Designing a minibinder against the YlxR family protein of Salmonella enterica

Target, a YlxR family protein from Salmonella enterica (possibly one domain of it): MMAEERQHDERSETGKPGPRRQCAGCAKRDFADDLVRVVLDPADGTLAVDLADSRFGRGAHVHASKDCMQKALRGGFAKVFKSKVEGSVESLGEQLSVRG
Starting binder, a 90-residue minibinder: MTKKEKEERKLIIALDYLSGKYDYPDIDPTELLADVAYEVDFDIFLELFKKFKKKDREAFKKYLREEAKEKEFRNNKKDRELYEKVMKTQ

The target site combines strands carrying R20, R21, Q22, R29, R37 and H61 with loops carrying P17, G18, P19, D33, A52, D53, S54, F56, G57, R58 and G59. It is rich in positive charge, with acidic spots at D33 and D53 and one exposed aromatic residue, F56. The structures are models, and whether each change helps or hurts binding is likewise computed, not confirmed by measurement. For the starting binder, the model gives no placement on the target that can be trusted.

1. What happens when the starting design takes I13V in helix 1 and Y38Q in helix 2? The mutant underperforms in silico, so the starting design remains the running best. I13V trims a greasy side chain slightly, while Y38Q replaces an aromatic ring with a polar amide. Neither design has a reliable placement, so the contacts cannot explain the result or separate the two substitutions.

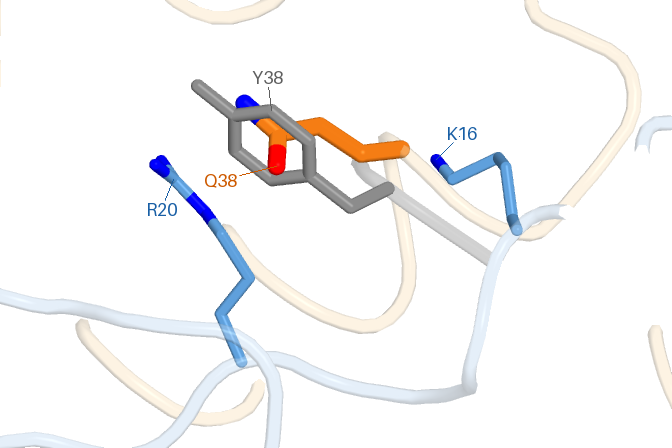
Y38Q, with the old side chain in gray, the new one in orange and target residues K16 and R20 in blue, the old binder being laid onto the new pose. Throughout, dashed lines are the polar contacts of just the one model drawn; the discussion ignores those that don't recur across predictions.

2. How does the starting design respond to R9N and I13V in helix 1 together with D79E in helix 6? This mutant is predicted to be harmful, and nothing is carried forward. R9N removes a positive charge, I13V shortens a hydrophobic side chain, and D79E keeps its negative charge on a longer one. Again no dependable interface exists before or after, so the cause stays open.

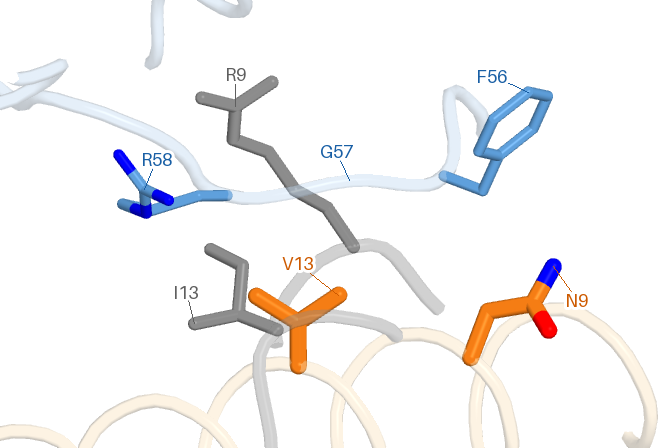
R9N and I13V, with the old binder laid onto the new pose, near target residues F56, G57 and R58.

3. What if D35M in helix 2, Y63F in helix 4 and K78D in helix 6 are made together? The mutant underperforms the starting design in silico, and the starting design stays in place. D35M exchanges an acid for a hydrophobic side chain, Y63F removes a hydroxyl, and K78D reverses a charge. Without a trustworthy pose, none of these can be singled out.

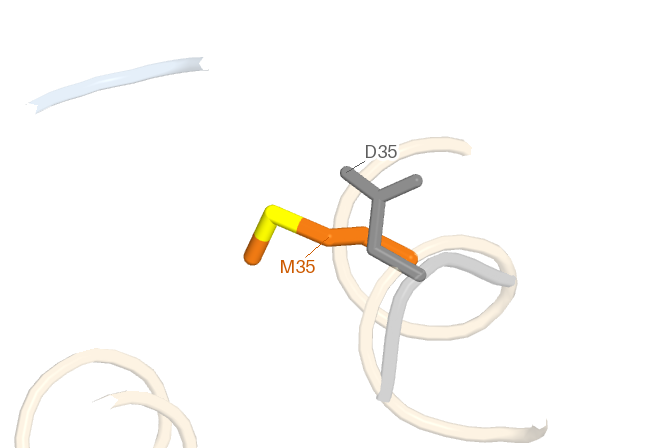
D35M, with the old binder laid onto the new pose and no target residue close enough to be drawn.

4. Does the starting design gain or lose from P25A in a loop and Y38T in helix 2? It loses: the pair is predicted to be harmful, and the running best is unchanged. P25A swaps a rigid residue for a small, more flexible one, and Y38T replaces a large aromatic side chain with a small polar one. The models place neither version firmly enough to say which matters.

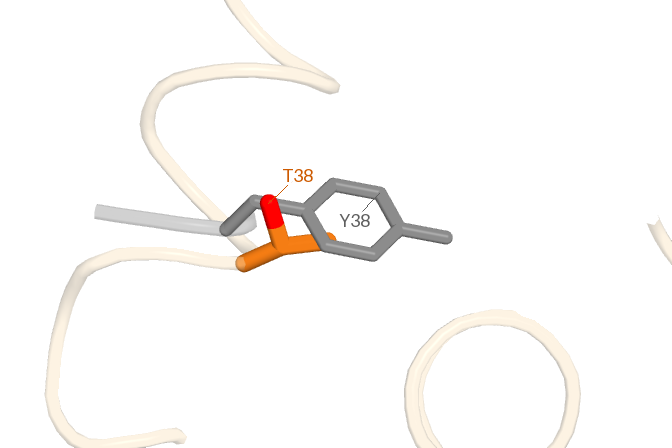
Y38T, with the old binder laid onto the new pose and no target residue close enough to be drawn.

5. What do I27A in a loop and K78R in helix 6 do to the starting design? The mutant outperforms it in silico and becomes the running best. Its placement can now be read: A27 just grazes the target's R58, and R78 rests against P17. Lysine and arginine are both positive, so charge alone probably does not explain any benefit at position 78; arginine's larger head group may suit the contact with P17. The share owed to each substitution is unknown.

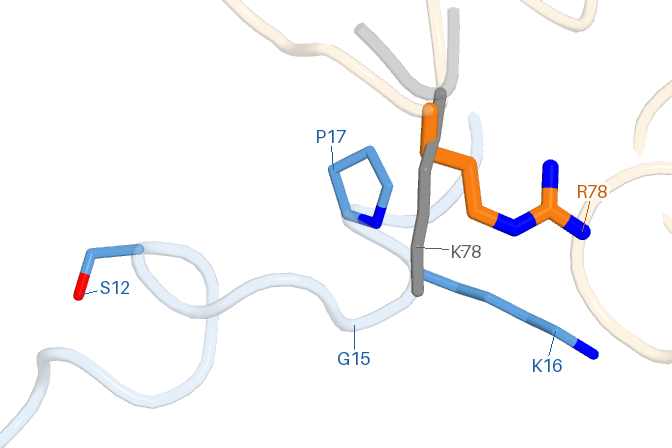
K78R, shown with target residues S12, G15, K16 and P17.

6. How does the running best fare with V40I in a loop and F73Y in helix 5? It fares much worse: the pair is predicted to be strongly harmful and is dropped. Beforehand, V40 has no lasting contact with the target and F73 only brushes R20. Afterwards the model no longer places the binder reliably. Such slight contacts do not account for so large a fall.

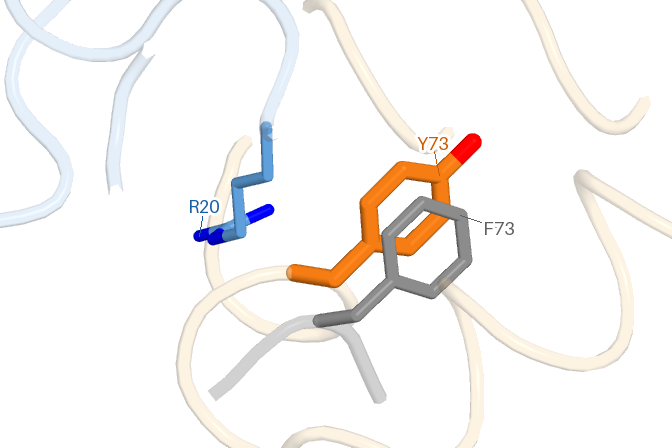
F73Y, shown with target residue R20.

7. What follows from D28Y in a loop and Y38F in helix 2? A large predicted loss follows, and the running best stands. D28 had lain against R58 and formed a salt bridge with it, while Y38 had covered P17, G18 and P19. The mutant has no dependable pose. One likely contributor is that tyrosine carries no negative charge to pair with R58, but Y38F, which removes only a hydroxyl, may also contribute.

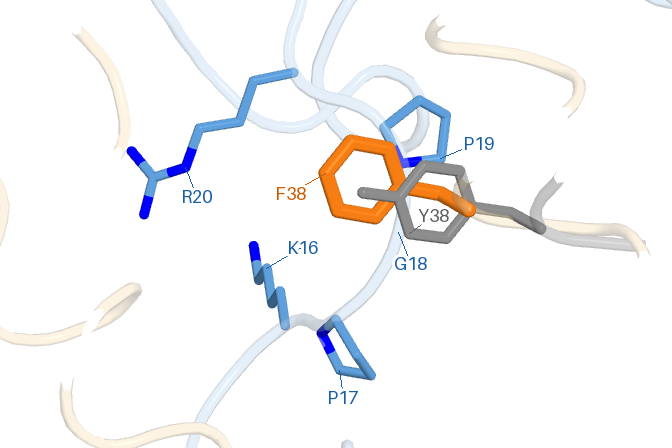
Y38F, shown with target residues K16, P17, G18, P19 and R20.

8. What is the effect of K10L in helix 1, A27I in a loop, Y63F in helix 4 and R78K in helix 6, the second and fourth of which restore starting residues? The mutant underperforms in silico and is set aside. K10 had formed a salt bridge with D53 and a hydrogen bond to its backbone, and Y63 had hydrogen-bonded to the backbone of R20. A27 had only skimmed R58, and R78 had rested against P17. Uncharged leucine cannot replace the K10 salt bridge, which may explain part of the loss; the four effects cannot be separated.

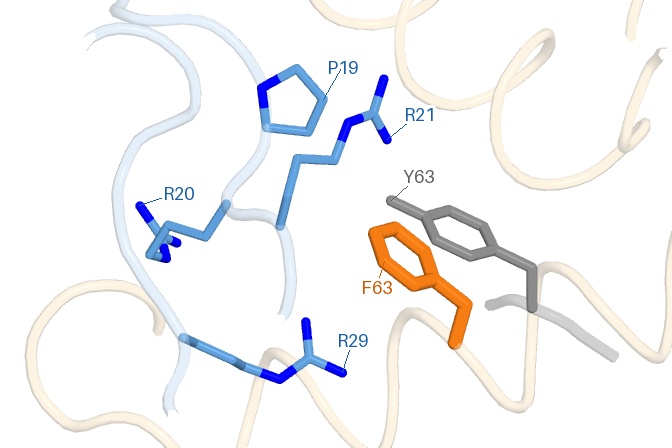
Y63F, shown with target residues P19, R20, R21 and R29.

9. Can the running best accommodate A37S in helix 2 and E70Y in a loop? Yes: the mutant outperforms it in silico and replaces it. S37, like A37, makes no lasting contact. Y70 now lies against R29, where E70 had no stable partner. The binder also shifts, bringing Y17 against F56 but losing D28's contacts with R58 and E31's packing on R21. An aromatic side chain can pack well against arginine, so Y70 is a plausible contributor, though the shift and A37S cloud the credit.

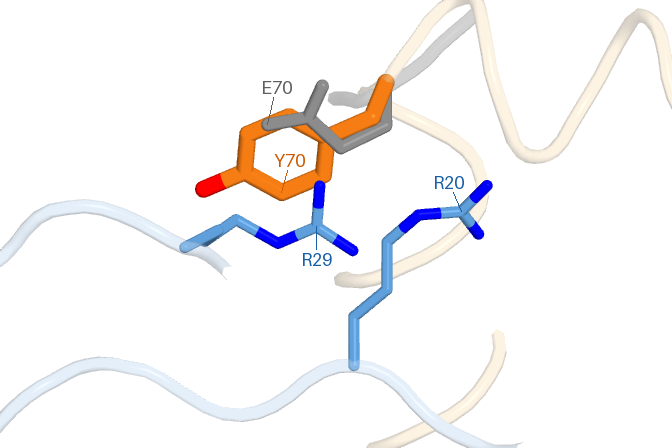
E70Y, shown with target residues R20 and R29.

10. What becomes of the running best with Y38E in helix 2, Y63M in helix 4 and N76L in a loop? It declines sharply in silico, and the mutant is rejected. Y38 had packed over P17, G18 and P19, Y63 had hydrogen-bonded to R21, and N76 had lightly met S12. The mutant's placement is unreliable. Methionine cannot supply the hydrogen bond made by tyrosine's hydroxyl, which may be one part of the loss.

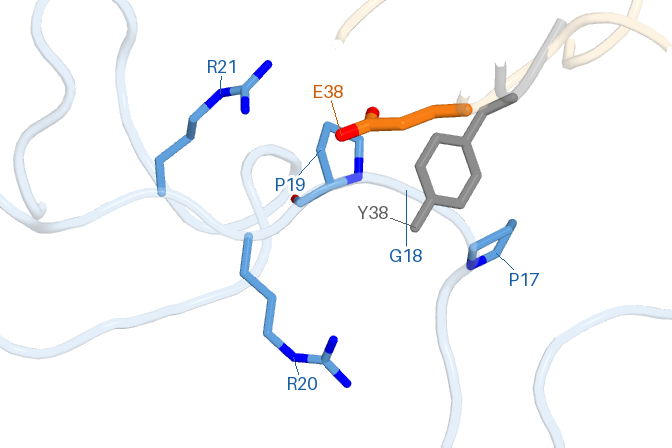
Y38E, with the variant laid onto the earlier design's pose, near target residues P17, G18, P19, R20 and R21.

11. How do K4E in helix 1 and D26P in a loop affect the running best? They are predicted to be harmful together, so it is kept. Position 4 has no stable target contact with either residue. P26 gains a faint touch on G57 and R58, but the binder shifts and Y17 loses its packing on F56. Losing that aromatic contact probably outweighs the small gain, although neither substitution is tested alone.

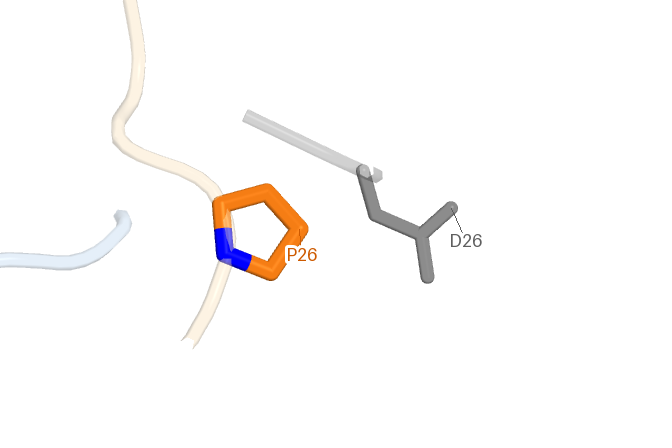
D26P, with the old binder laid onto the new pose and no target residue close enough to be drawn.

12. What happens with E31Y in helix 2 and D41Q in a loop? The mutant falls far behind in silico, and the running best survives. The side chain of E31 had formed a salt bridge with R37 and a hydrogen bond to the backbone of G59, while its own backbone had bonded to R21. D41 had no lasting contact. The new pose cannot be trusted, but neutral tyrosine cannot make the salt bridge to R37, a likely reason for some of the damage.

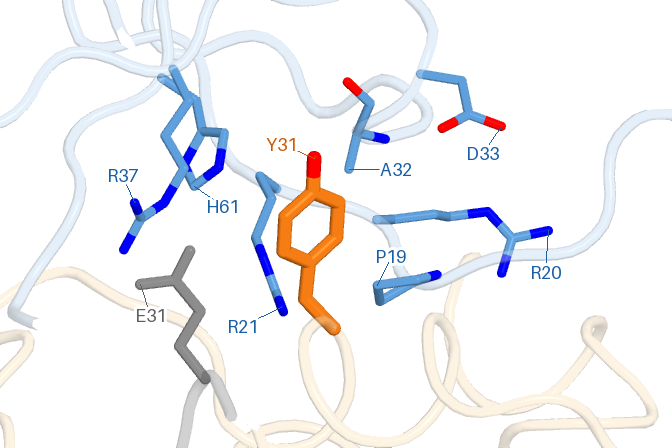
E31Y, with the variant laid onto the earlier design's pose, near target residues P19, R20, R21, A32, D33, R37 and H61.

13. What do K3R and I13M in helix 1, A34S in helix 2 and V40I in a loop do together? They are predicted to be strongly helpful, and the mutant becomes the running best. I13 had packed on F56; M13 packs on both F56 and S54. S34 hydrogen-bonds to R21, where A34 had made only slight contacts with P19 and R21. E31's backbone bond to R21 disappears, and positions 3 and 40 still lack stable contacts. The added contacts at 13 and 34 may drive the gain, but no substitution is isolated.

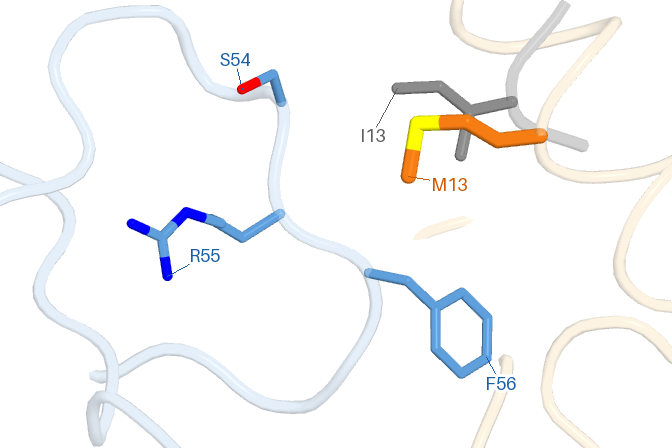
I13M, shown with target residues S54, R55 and F56.

14. How does the running best respond to M13I in helix 1, S34D in helix 2 and Y70E in a loop? Very poorly: the mutant underperforms by a wide margin in silico and is discarded. I13 still packs on S54 and F56, and D34 even forms a salt bridge with R21. However, E70 scarcely meets R29, the binder shifts, and E72 loses its salt bridge with R29. D35 also moves away from the like-charged D53, which should ease repulsion. Weaker engagement of R29 is the likeliest visible reason, and a new salt bridge evidently does not guarantee a gain.

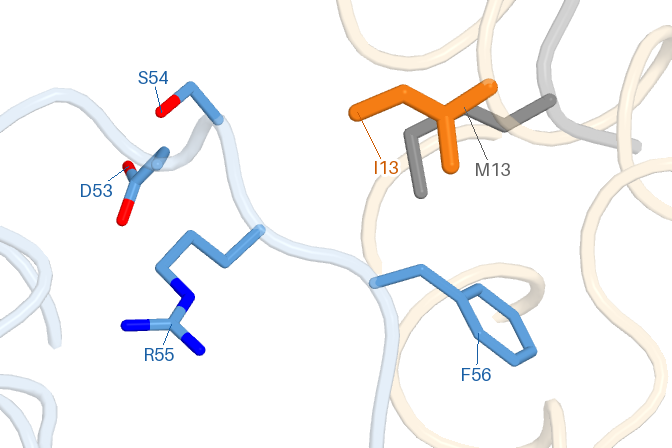
M13I, shown with target residues D53, S54, R55 and F56.

15. What if M13F in helix 1 is combined with Y38L in helix 2? The result is strongly harmful by prediction, and the running best remains. M13 had packed on S54 and F56, and Y38 on G18 and P19; the mutant has no dependable placement. Y38L loses both the aromatic ring and the hydroxyl, which may matter, but M13F could be equally responsible.

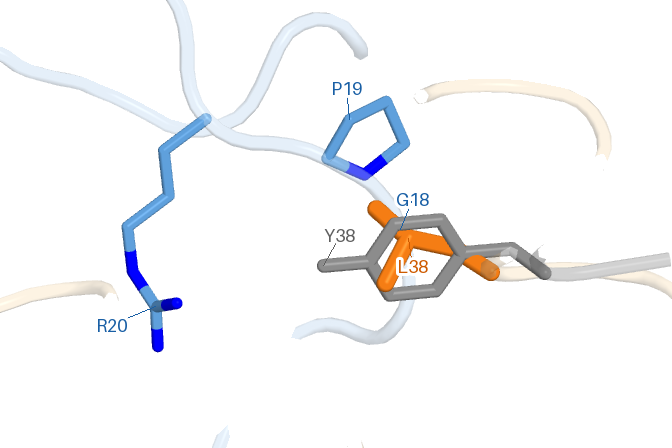
Y38L, with the variant laid onto the earlier design's pose, near target residues G18, P19 and R20.

16. What do E7A in helix 1, D41P in a loop and E72D in helix 5 change? The mutant outperforms in silico and is carried forward. Positions 7 and 41 have no stable target contact before or after. E72 had packed on R20 and paired with R29; D72 packs on both arginines and forms salt bridges with both. The extra charge pairing plausibly helps, though E7A and D41P may also contribute.

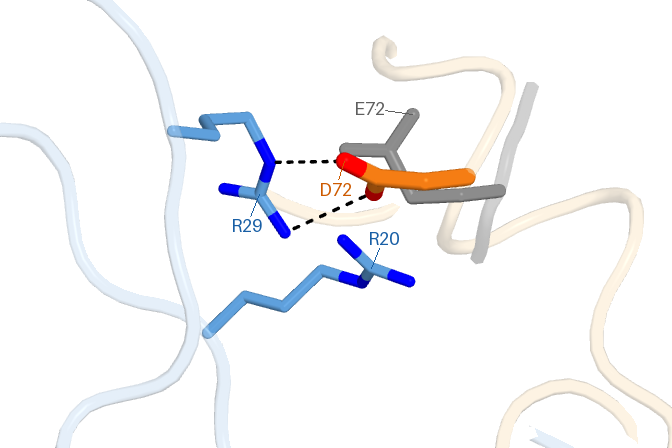
E72D, shown with target residues R20 and R29.

This last mutant is the overall best, predicted to be far better than the starting design and placed with confidence by the model.

Final binder: MTRKEKAERKLIMALDYLSGKYDYPDADPTELLSDVSYEIPFDIFLELFKKFKKKDREAFKKYLREEAKYKDFRNNKRDRELYEKVMKTQ

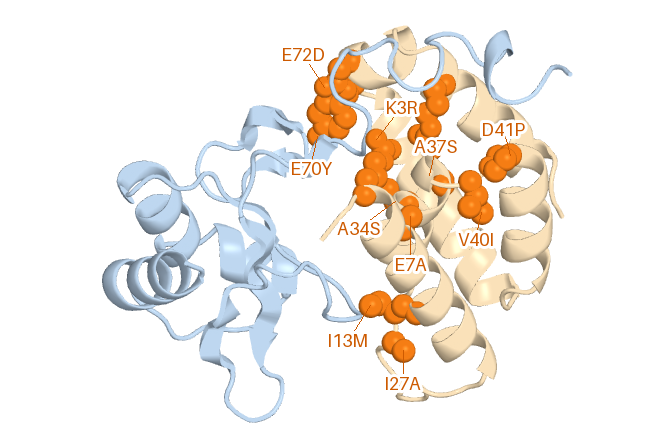
The whole final complex, with the target in pale blue, the binder in pale orange and side chains that differ from the start as orange spheres.

What does this target want from a binder? The predictions favor matching its charges. Acids at E31, D35, E67 and D72 pair with R37, R21, R29, and R20 plus R29 respectively, while D28 pairs with R58. On the other side, K6 and K10 pair with D53, and R9 hydrogen-bonds to the backbone of A52 and D53. Mutants that neutralize positions 9, 10, 28, 31 or 35 all do worse, though always alongside other substitutions.

F56 favors a greasy, partly aromatic surround: M13, Y17, Y22, Y24, A27, P29 and L32. At position 13, methionine appears in the strongest designs, while mutants with valine or phenylalanine, or a return to isoleucine, do worse in company. Y38 suits G18 and P19; glutamine, threonine, phenylalanine, glutamate and leucine all appear there in losing mutants, so keeping tyrosine is prudent. Y63, which bonds to R21, also merits its hydroxyl, and Y70 offers a surface for R29.

The predictions advise against removing those tyrosines, stripping charge from paired positions, or adding an acid merely because an arginine is near: S34, which bonds to R21, sits in a better design than D34 does. Since every mutant combines substitutions, these are well-supported leanings rather than isolated effects.